How does a small binding domain hold on to a surface that is greasy in one spot and charged almost everywhere around it? That is the problem on this face of shikimate kinase from Alkalibacterium, an enzyme that phosphorylates shikimate. A tryptophan and a proline offer a patch for nonpolar and aromatic side chains, while arginine, lysine, aspartate and glutamate crowd nearby, each favoring a partner of opposite charge. The binder is a nanobody, a single antibody domain that reaches its target mainly through three loops, CDR1, CDR2 and CDR3. Everything said here about structure and binding is computed, and none of it has been measured.

The target sequence: MTNILLIGLTGSGKTTVGQALSEQLNLTFTDMDAYIEERAGQRIPVLFEKGENHFRELESKACRELAQQSGQVISTGGGAVVRQENHPWLKQDSFIIWLNRPVEQIARDIDTGHRPLLKDGVDRLYALYAKRKDLYAELADLVVDNSGSLEETLELILSQLPETLRKGDKR

The starting nanobody: QVQLVESGGGLVQAGGSLRLSCAASGFISSRAVMYWYRQAPGKEREWVAAIAAGSDRTEYADSVKGRFTISRDNAKNTVYLQMNSLKPEDTAVYYCYVYQNGEYWGQGTQVTVSA

A model of the two together, with the target as the first chain:
């Protein structure tokens, strides 16, 4: 029984693509960050105020809990793939898709109103991509360019999914 | 219900080796992952290695890659941690762990690496 996991930078389209993909496959959609907030009863910024390690423990627990379920499309949280202790759970009976959206497009979505550090913010996005790209590539079963329309991205995914996943098959 | 019992700890000189065992009593789901963690004096507990119960898939913390090997013997329901090229910073209590509808920890086994 296989889950479909979407990985990639924040702003890469995991939630939008994940929701559309789950509807196409008649699978449950799970947003990992929303799952954490629901289980903890608090918003992620509040959880981080208690300490980053506190949030990371909740995130790892979510990875373990979601891995006990099947037949899901999961939009992963930003740090879930970075902590190596989560990798065995993320890989357990899963098909992992890296949504690779160009950093330039992600950066254009950032509000630039009164933010004098826009260049720093864009530089941080590029630095984060450089830091994580090899990790995403190593974990992914499929890499999908998400630079075009949602429909184009869905077609790329659906044409390359294993047959059992295209039929919404459960084990 | 699962019970985990670690063994194989001890005192060893730097550069030496030890093999830890974690004997599990009870059912381990094929969806479960078995872990080794360690906790050094005055430090937070940290992850060391993991192995999927239903496969040979393994993962390691960067600090132990190439030195430690996790393995399992399904007939004995036992997970092993072979620790080679030990360093003083590997000194810790080592814990076996599994999550399946709840958390299960072993009692821990002490590993002490002298300079």
């Amino acid at each position: 029984m296989t889950n479909i996991l979407l990985i990639g930078l924040t702003g890469s389209g995991k939630t939008t693509v994940g929701q559309a993909l789950s509807e196409q496959l008649n699978l449950t959609f799970t947003d990992m960050d929303a799952y954490i907030e629901e289980r903890a009863g608090q918003r992620i910024p509040v959880l981080f105020e208690k300490g980053e390690n506190h949030f990371r423990e909740l995130e790892s627990k979510a990875c373990r809990e979601l891995a006990q379920q099947s037949g899901q499309v999961i939009s992963t949280g930003g740090g879930a793939v970075v902590r190596q202790e989560n990798h065995p759970w993320l890989k357990q009976d899963s098909f992992i898709i890296w949504l690779n959206r160009p950093v330039e497009q992600i950066a254009r979505d950032i509000d630039t109103g009164h933010r004098p550090l826009l260049k720093d913010g864009v530089d941080r996005l590029y630095a984060l991509y450089a830091k994580r790209k090899d990790l995403y590539a190593e974990l992914a079963d499929l890499v999908v360019d998400n630079s075009g329309s949602l429909e184009e991205t869905l077609e790329l995914i659906l044409s390359q999914l294993p047959e059992t996943l295209r039929k919404g098959d459960k084990r | 219900q699962v019970q985990l019992v670690e063994s194989g700890g001890g005192l060893v000189q730097a550069g030496g080796s030890l093999r830890l065992s974690c004997a599990a009593s009870g059912f381990i789901s094929s969806r479960a992952v078995m872990y080794w963690y360690r906790q050094a004096p005055g430090k937070e507990r940290e992850w060391v290695a993991a192995i999927a119960a239903g496969s040979d898939r393994t993962e390691y913390a960067d600090s132990v890659k190439g030195r430690f090997t996790i393995s399992r013997d399904n007939a004995k329901n036992t997970v092993y941690l072979q620790m080679n090229s030990l360093k003083p910073e590997d000194t810790a209590v080592y814990y076996c762990y599994v999550y399946q509808n709840g958390e299960y920890w072993g009692q821990g086994t002490q590993v002490t690496v002298s300079a």

Residues are numbered sequentially along each chain, so nanobody numbers may differ from standard antibody schemes. Each round makes one or more replacements in the parent, the running best design. A variant predicted to bind better becomes the new parent; otherwise the parent stays.

In the starting design, binder Gly54, in CDR2, has no steady contact with the target. Binder Arg31, in CDR1, already forms a salt bridge with target Asp93. What happens with Gly54Arg, which adds a second positive charge in this area? Predicted binding is essentially unchanged, and the parent stays. The new Arg54 does form a salt bridge with target Asp93, and the backbone of Arg31 gains a hydrogen bond to target Gln92. Perhaps a second positive partner adds little when Asp93 already has one.

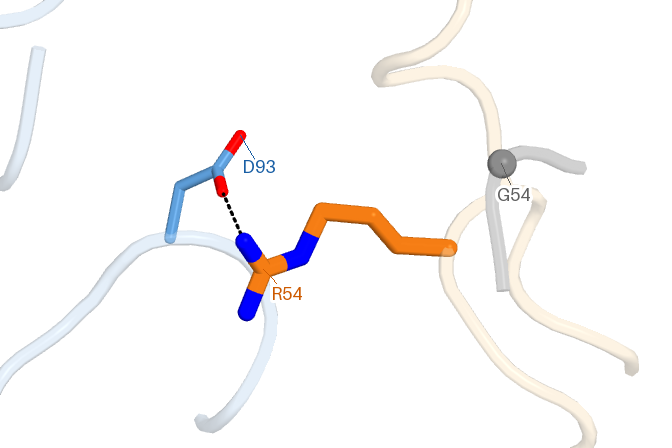
Gly54Arg in close-up, with the old side chain in gray, the new one in orange and target Asp93 in blue. These views use one predicted model apiece and draw its polar contacts as dashes; the description keeps to bonds found in a majority of the models.

Now consider three replacements together: Ser30Val + Ala32Gly + Arg57Phe. In the parent, the backbone of binder Ser30 bonds to target Gln92, and Ala32 only grazes target Trp89. The side chain of Arg57 hydrogen-bonds to the backbone of target Lys91 and lies against that residue. Can an aromatic ring stand in for Arg57 while the two CDR1 positions also change? The variant underperforms the parent in silico, so none of the three is kept. Its modelled interface is too uncertain to give reliable contacts. Phenylalanine cannot make the side-chain hydrogen bond that arginine made, which may contribute, but the round cannot separate the three changes.

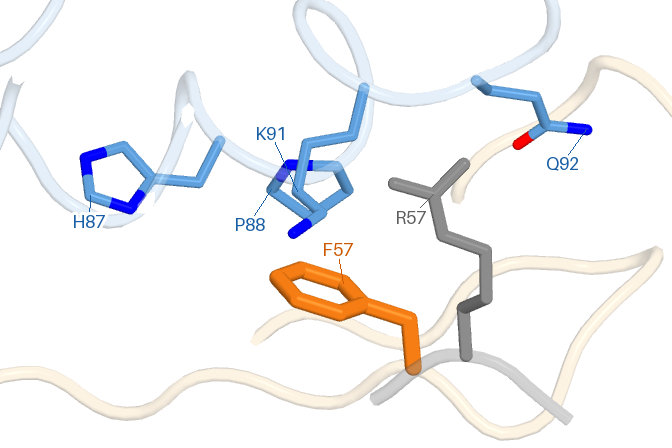
Arg57Phe in close-up, with target His87, Pro88, Lys91 and Gln92.

What if position 30 changes alone, to another polar residue? Ser30Asn tests this, starting from a serine whose backbone bonds to target Gln92. The prediction shows no real difference, and the parent stays. Asn30 makes only slight contact with Gln92, and the backbone bond is gone. That bond seems to contribute little here.

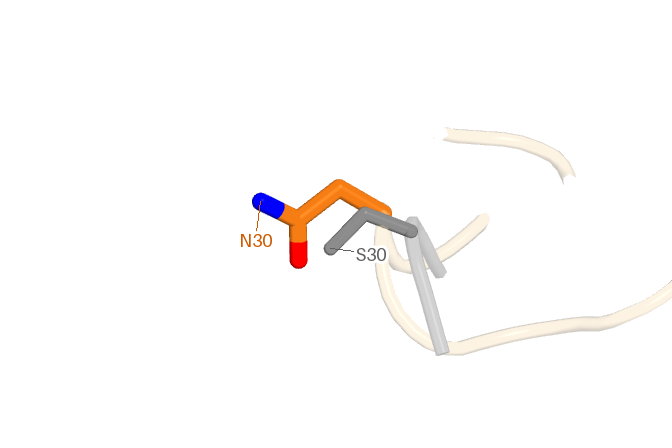
Ser30Asn in close-up, where no target residue is close enough to be drawn.

One position along, binder Arg31 is much busier. Its side chain hydrogen-bonds to the backbone of target Ala67, lies against Gln68 and forms the salt bridge with Asp93. How much does the interface depend on it? Arg31Gly removes the whole side chain. Predicted affinity is lower, and the arginine stays in the parent. The model gives no dependable view of the new contacts, but glycine can supply neither the positive charge nor the side-chain hydrogen bond, a plausible reason for the loss.

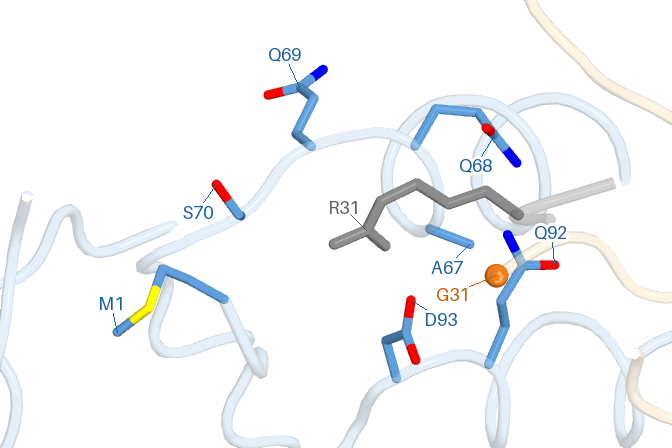
Arg31Gly in close-up, with target Met1, Ala67, Gln68, Gln69, Ser70, Gln92 and Asp93.

In CDR3, binder Gln100 has no steady contact with the target. Does shortening it slightly, with Gln100Asn, matter at all? The variant comes out ahead in the prediction, and Asn100 joins the parent. The new side chain makes only glancing contact with target Gln68. Elsewhere, Arg31 now lies against Asp93, while binder Tyr35 loses its packing against target Trp89. These mixed, modest shifts do not clearly explain the gain.

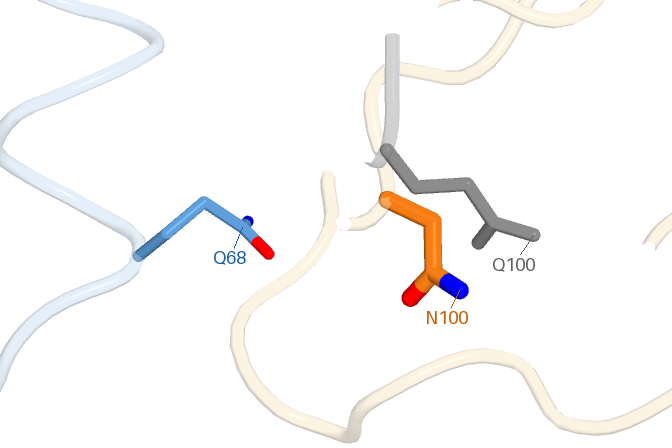
Gln100Asn in close-up, with target Gln68.

Binder Ala32 now lightly touches target Gln68. Would a hydroxyl group at this spot, introduced by Ala32Ser, help or hurt? The predicted effect is strongly negative, and Ala32 stays. No trustworthy contacts can be read from the model, and so small a change offers no obvious chemical reason for so large a drop.

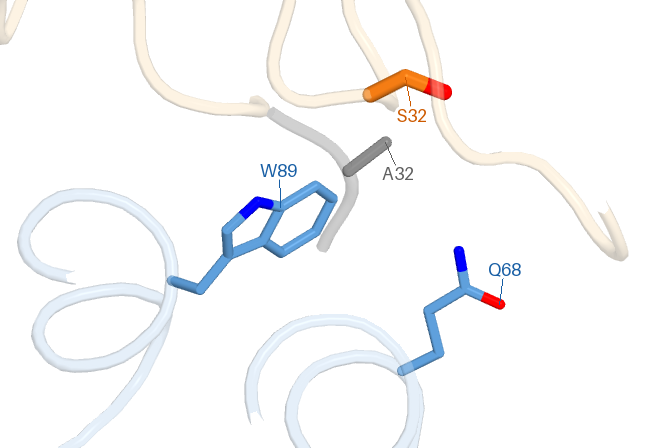
Ala32Ser in close-up, with target Gln68 and Trp89.

Could the same serine behave differently in other company? The next variant combines Ala32Ser + Ala52Ile + Gly54Arg + Ser55Asn. In the parent, Ala32 grazes target Gln68, Ala52 and Gly54 each lightly touch target Gln92, and Ser55 has no steady contact. This time predicted binding is improved, and all four replacements are carried forward. Ile52 packs against target Pro88, Lys91 and Gln92, and Arg54 pairs with Asp93. Ser32 makes slight contact with Gln68 and Trp89, while Asn55 still reaches nothing steadily. Binder Tyr35 and Tyr99 gain packing against Trp89, although the backbone bond from Ser30 to Gln92 and the packing of Arg57 on Lys91 are lost. The larger nonpolar surface of isoleucine may help, but the gain belongs to the group, not to any one member.

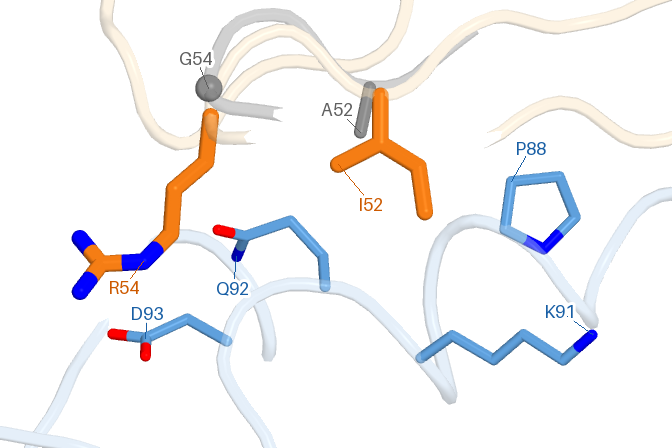
Ala52Ile and Gly54Arg in close-up, with target Pro88, Lys91, Gln92 and Asp93.

Back in CDR3, binder Gly102 touches nothing on the target steadily. What does a negative charge do there, through Gly102Glu? The variant outperforms the parent in silico by a wide margin, so Glu102 is kept. Yet Glu102 makes no steady target contact either. What changes is Arg31: its side chain now hydrogen-bonds to the backbone of target Gln68 and packs against that residue, replacing a bond made by Arg31's own backbone. Whether this shift accounts for the gain cannot be told from the contacts.

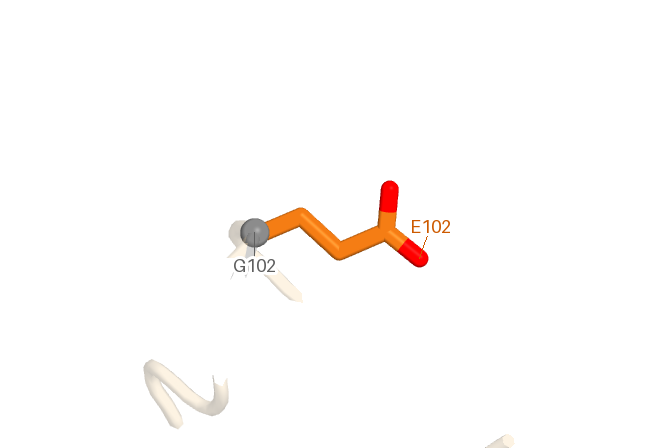
Gly102Glu in close-up, where no target residue is close enough to be drawn.

Binder Val33, in CDR1, rests on target Pro88 and Trp89, the greasy part of the site. Can that position carry a charge instead? Val33Asp puts the question directly. Predicted affinity is far lower, and valine stays. The new contacts cannot be modelled with confidence, but a negative charge is a poor match for a nonpolar, aromatic surface, which likely explains the result.

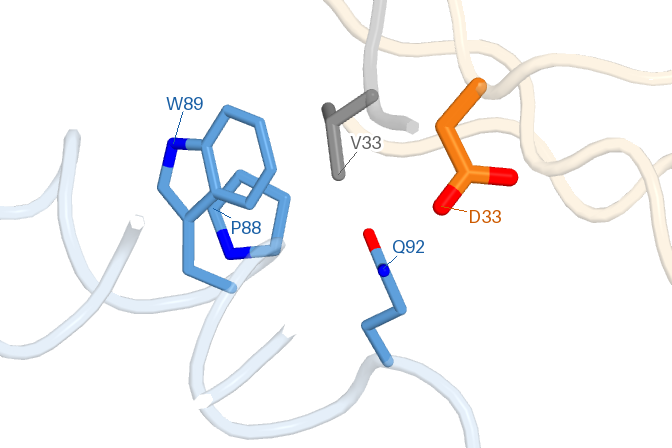
Val33Asp in close-up, with target Pro88, Trp89 and Gln92.

How much do the side chains at 32, 52 and 55 matter in the current parent? Ser32Ala + Ile52Ala + Asn55Gly trims all three. Before the change, Ser32 grazes target Trp89, Ile52 packs on Pro88, Lys91 and Gln92, and Asn55 has no steady contact. The trimmed variant falls far behind in the prediction, and the parent keeps its three residues. The model leaves the new contacts unclear. Losing isoleucine's nonpolar surface is a reasonable suspect, but the three changes were not tested separately.

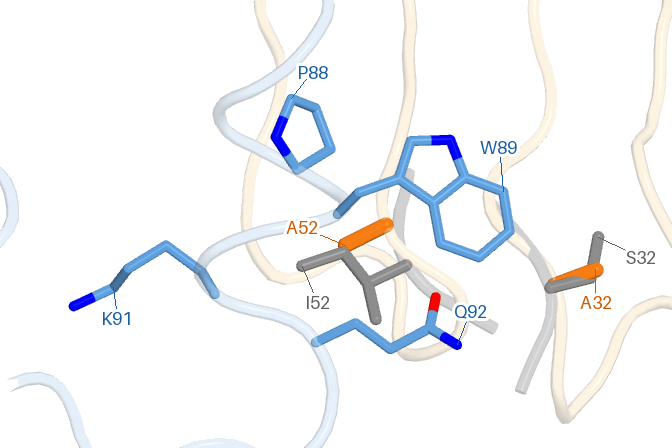
Ile52Ala and Ser32Ala in close-up, with target Pro88, Trp89, Lys91 and Gln92.

Binder Arg54 now packs on target Asp93 and forms a salt bridge with it. What happens when Arg54Gly takes that side chain away? Predicted binding is greatly reduced, so the arginine stays. Gly54 has no steady contact, and Arg31 loses its bond and packing at Gln68 as well as a backbone bond to Gln92. Small gains, Tyr35 packing on target Glu85 and Tyr97 bonding to target Arg64, do not make up for this. The lost charge pair probably matters, yet adding the same arginine to the starting design changed little, so its value appears to depend on its surroundings.

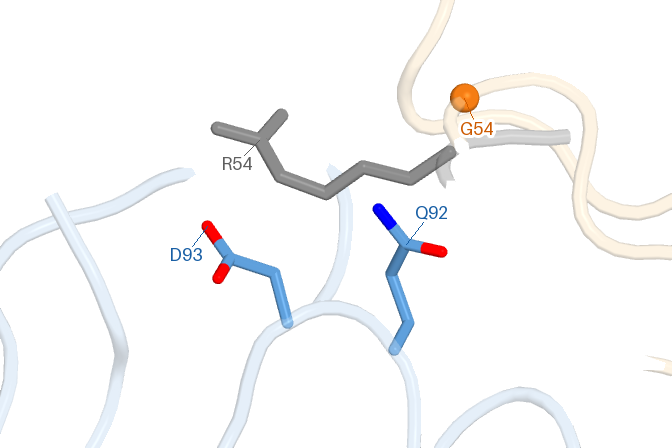
Arg54Gly in close-up, with target Gln92 and Asp93.

Binder Tyr35 hydrogen-bonds through its side chain to target Trp89 and to the backbone of Glu85, and it packs on Pro88 and Trp89. Binder Ala53 and Asn101 make no steady contact. Can a smaller aromatic ring do the work at 35 in Tyr35His + Ala53Val + Asn101Gly? This variant is predicted to bind better, and all three replacements enter the parent. His35 keeps the hydrogen bond to Trp89 and the packing against it, but gives up the other contacts. Val53 and Gly101 still touch nothing steadily. Nearby, binder Trp47 gains packing on Pro88, and Asp62 gains backbone and side-chain hydrogen bonds to target Gln84. The smaller ring may allow these neighbors to settle closer, though the three changes cannot be credited separately.

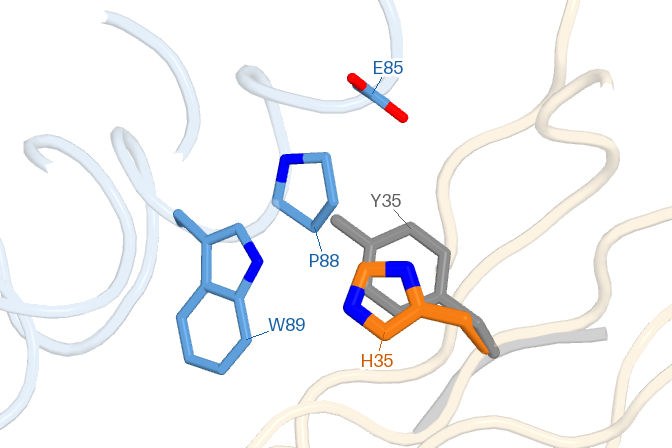
Tyr35His in close-up, with target Glu85, Pro88 and Trp89.

Two binder glutamates hold salt bridges in the parent: Glu59 with target Lys91, where it also packs on Pro88, and Glu103 with target Arg64. Ser30 and Ser32 only brush target Gln92 and Trp89. What is the combined effect of Ser30Arg + Ser32Asp + Glu59Met + Glu103Gly? The variant comes out behind in the prediction, and none of it is kept. Met59 packs on His87, Pro88 and Lys91, but it has no charge to pair with the lysine, and Gly103 has no steady contact. Arg30 and Asp32 touch the target as lightly as the serines did. Losing two salt bridges is a likely cause, though not an isolated one.

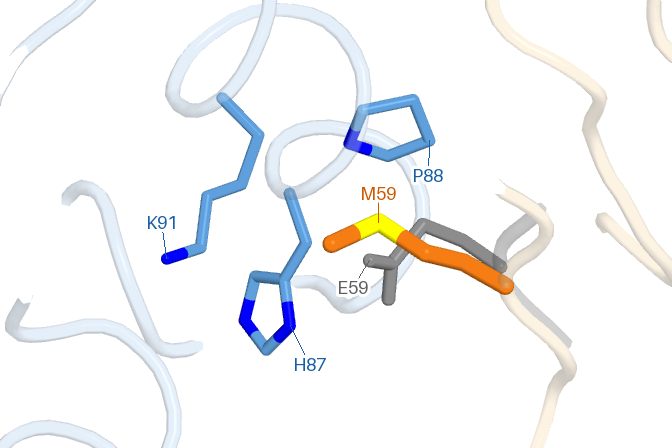
Glu59Met in close-up, with target His87, Pro88 and Lys91.

Binder Tyr97 hydrogen-bonds to target Arg64. Would an opposite charge serve as well, through Tyr97Glu? The computed difference is negligible, and tyrosine remains in the parent. Glu97 only lightly contacts Arg64, while binder Glu103 gains packing on that arginine and Tyr99 loses its packing on target Glu65. Charge attraction to Arg64 may offset the lost hydrogen bond.

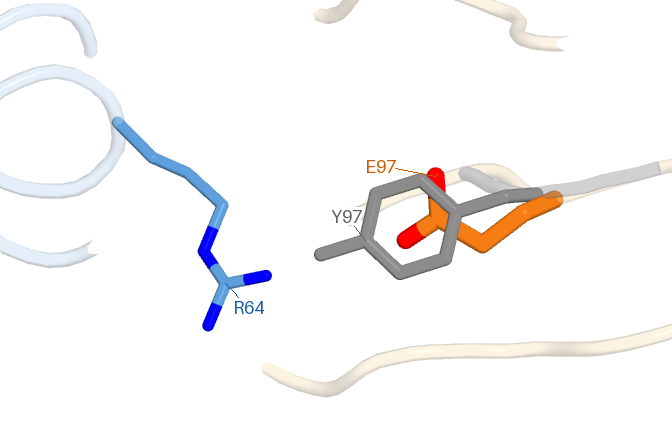
Tyr97Glu in close-up, with target Arg64.

Binder Ser32 sits beside the hard-working Arg31 and only grazes target Trp89. What does a long, positively charged side chain do there, in Ser32Arg? Predicted affinity drops sharply, and Ser32 stays. Arg32 makes only slight contact with target Gln68 and Gln92, while Arg31 loses its hydrogen bond to the backbone of Gln68 and its packing on Gln68 and Ser70. A bulky like charge next door may disturb Arg31.

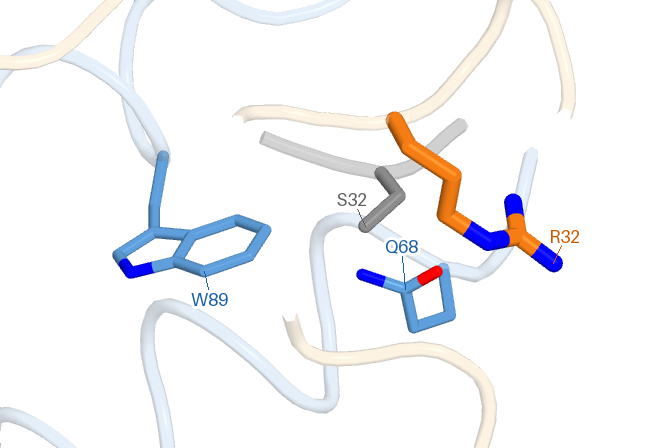
Ser32Arg in close-up, with target Gln68 and Trp89.

The parent at this point is therefore the overall best, the variant that brought in His35, Val53 and Gly101. It is predicted to bind far better than the starting design.

The final nanobody: QVQLVESGGGLVQAGGSLRLSCAASGFISSRSVMHWYRQAPGKEREWVAAIIVRNDRTEYADSVKGRFTISRDNAKNTVYLQMNSLKPEDTAVYYCYVYNGEEYWGQGTQVTVSA

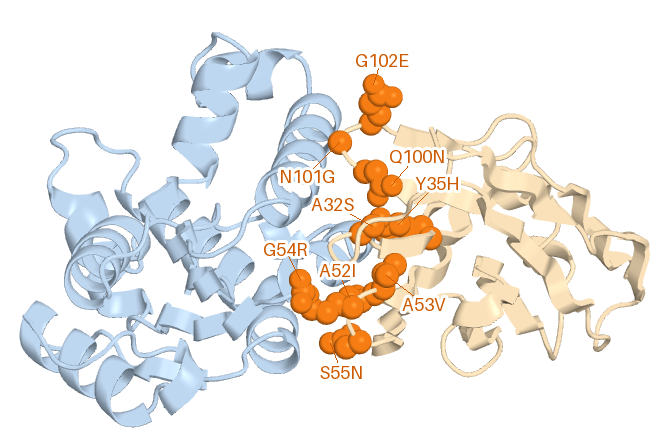
The whole final complex, with the target in pale blue, the binder in pale orange and the side chains that differ from the start shown as orange spheres.

What does this target want from a binder? The predictions favor a nonpolar side chain at 33, against target Pro88 and Trp89, and count strongly against a negative charge there. They favor arginine at 31, which reaches Asp93 and the backbone around Gln68. Arginine at 54 also suits Asp93, but its benefit shows only in the later design. Isoleucine at 52 fits beside Pro88, and histidine at 35 can serve Trp89, though both were tested only alongside other changes.

Negative side chains at 59 and 103 match target Lys91 and Arg64, and losing both, in a group of four replacements, goes with weaker predicted binding. Positions 30 and 97 look more forgiving: asparagine at 30 and glutamate at 97 each change little. Position 32 is touchy. Serine there does badly alone but is part of a better group, and arginine is strongly disfavored. Finally, the gains from Asn100 and Glu102 are a reminder that a replacement can help in the prediction without a contact that explains why.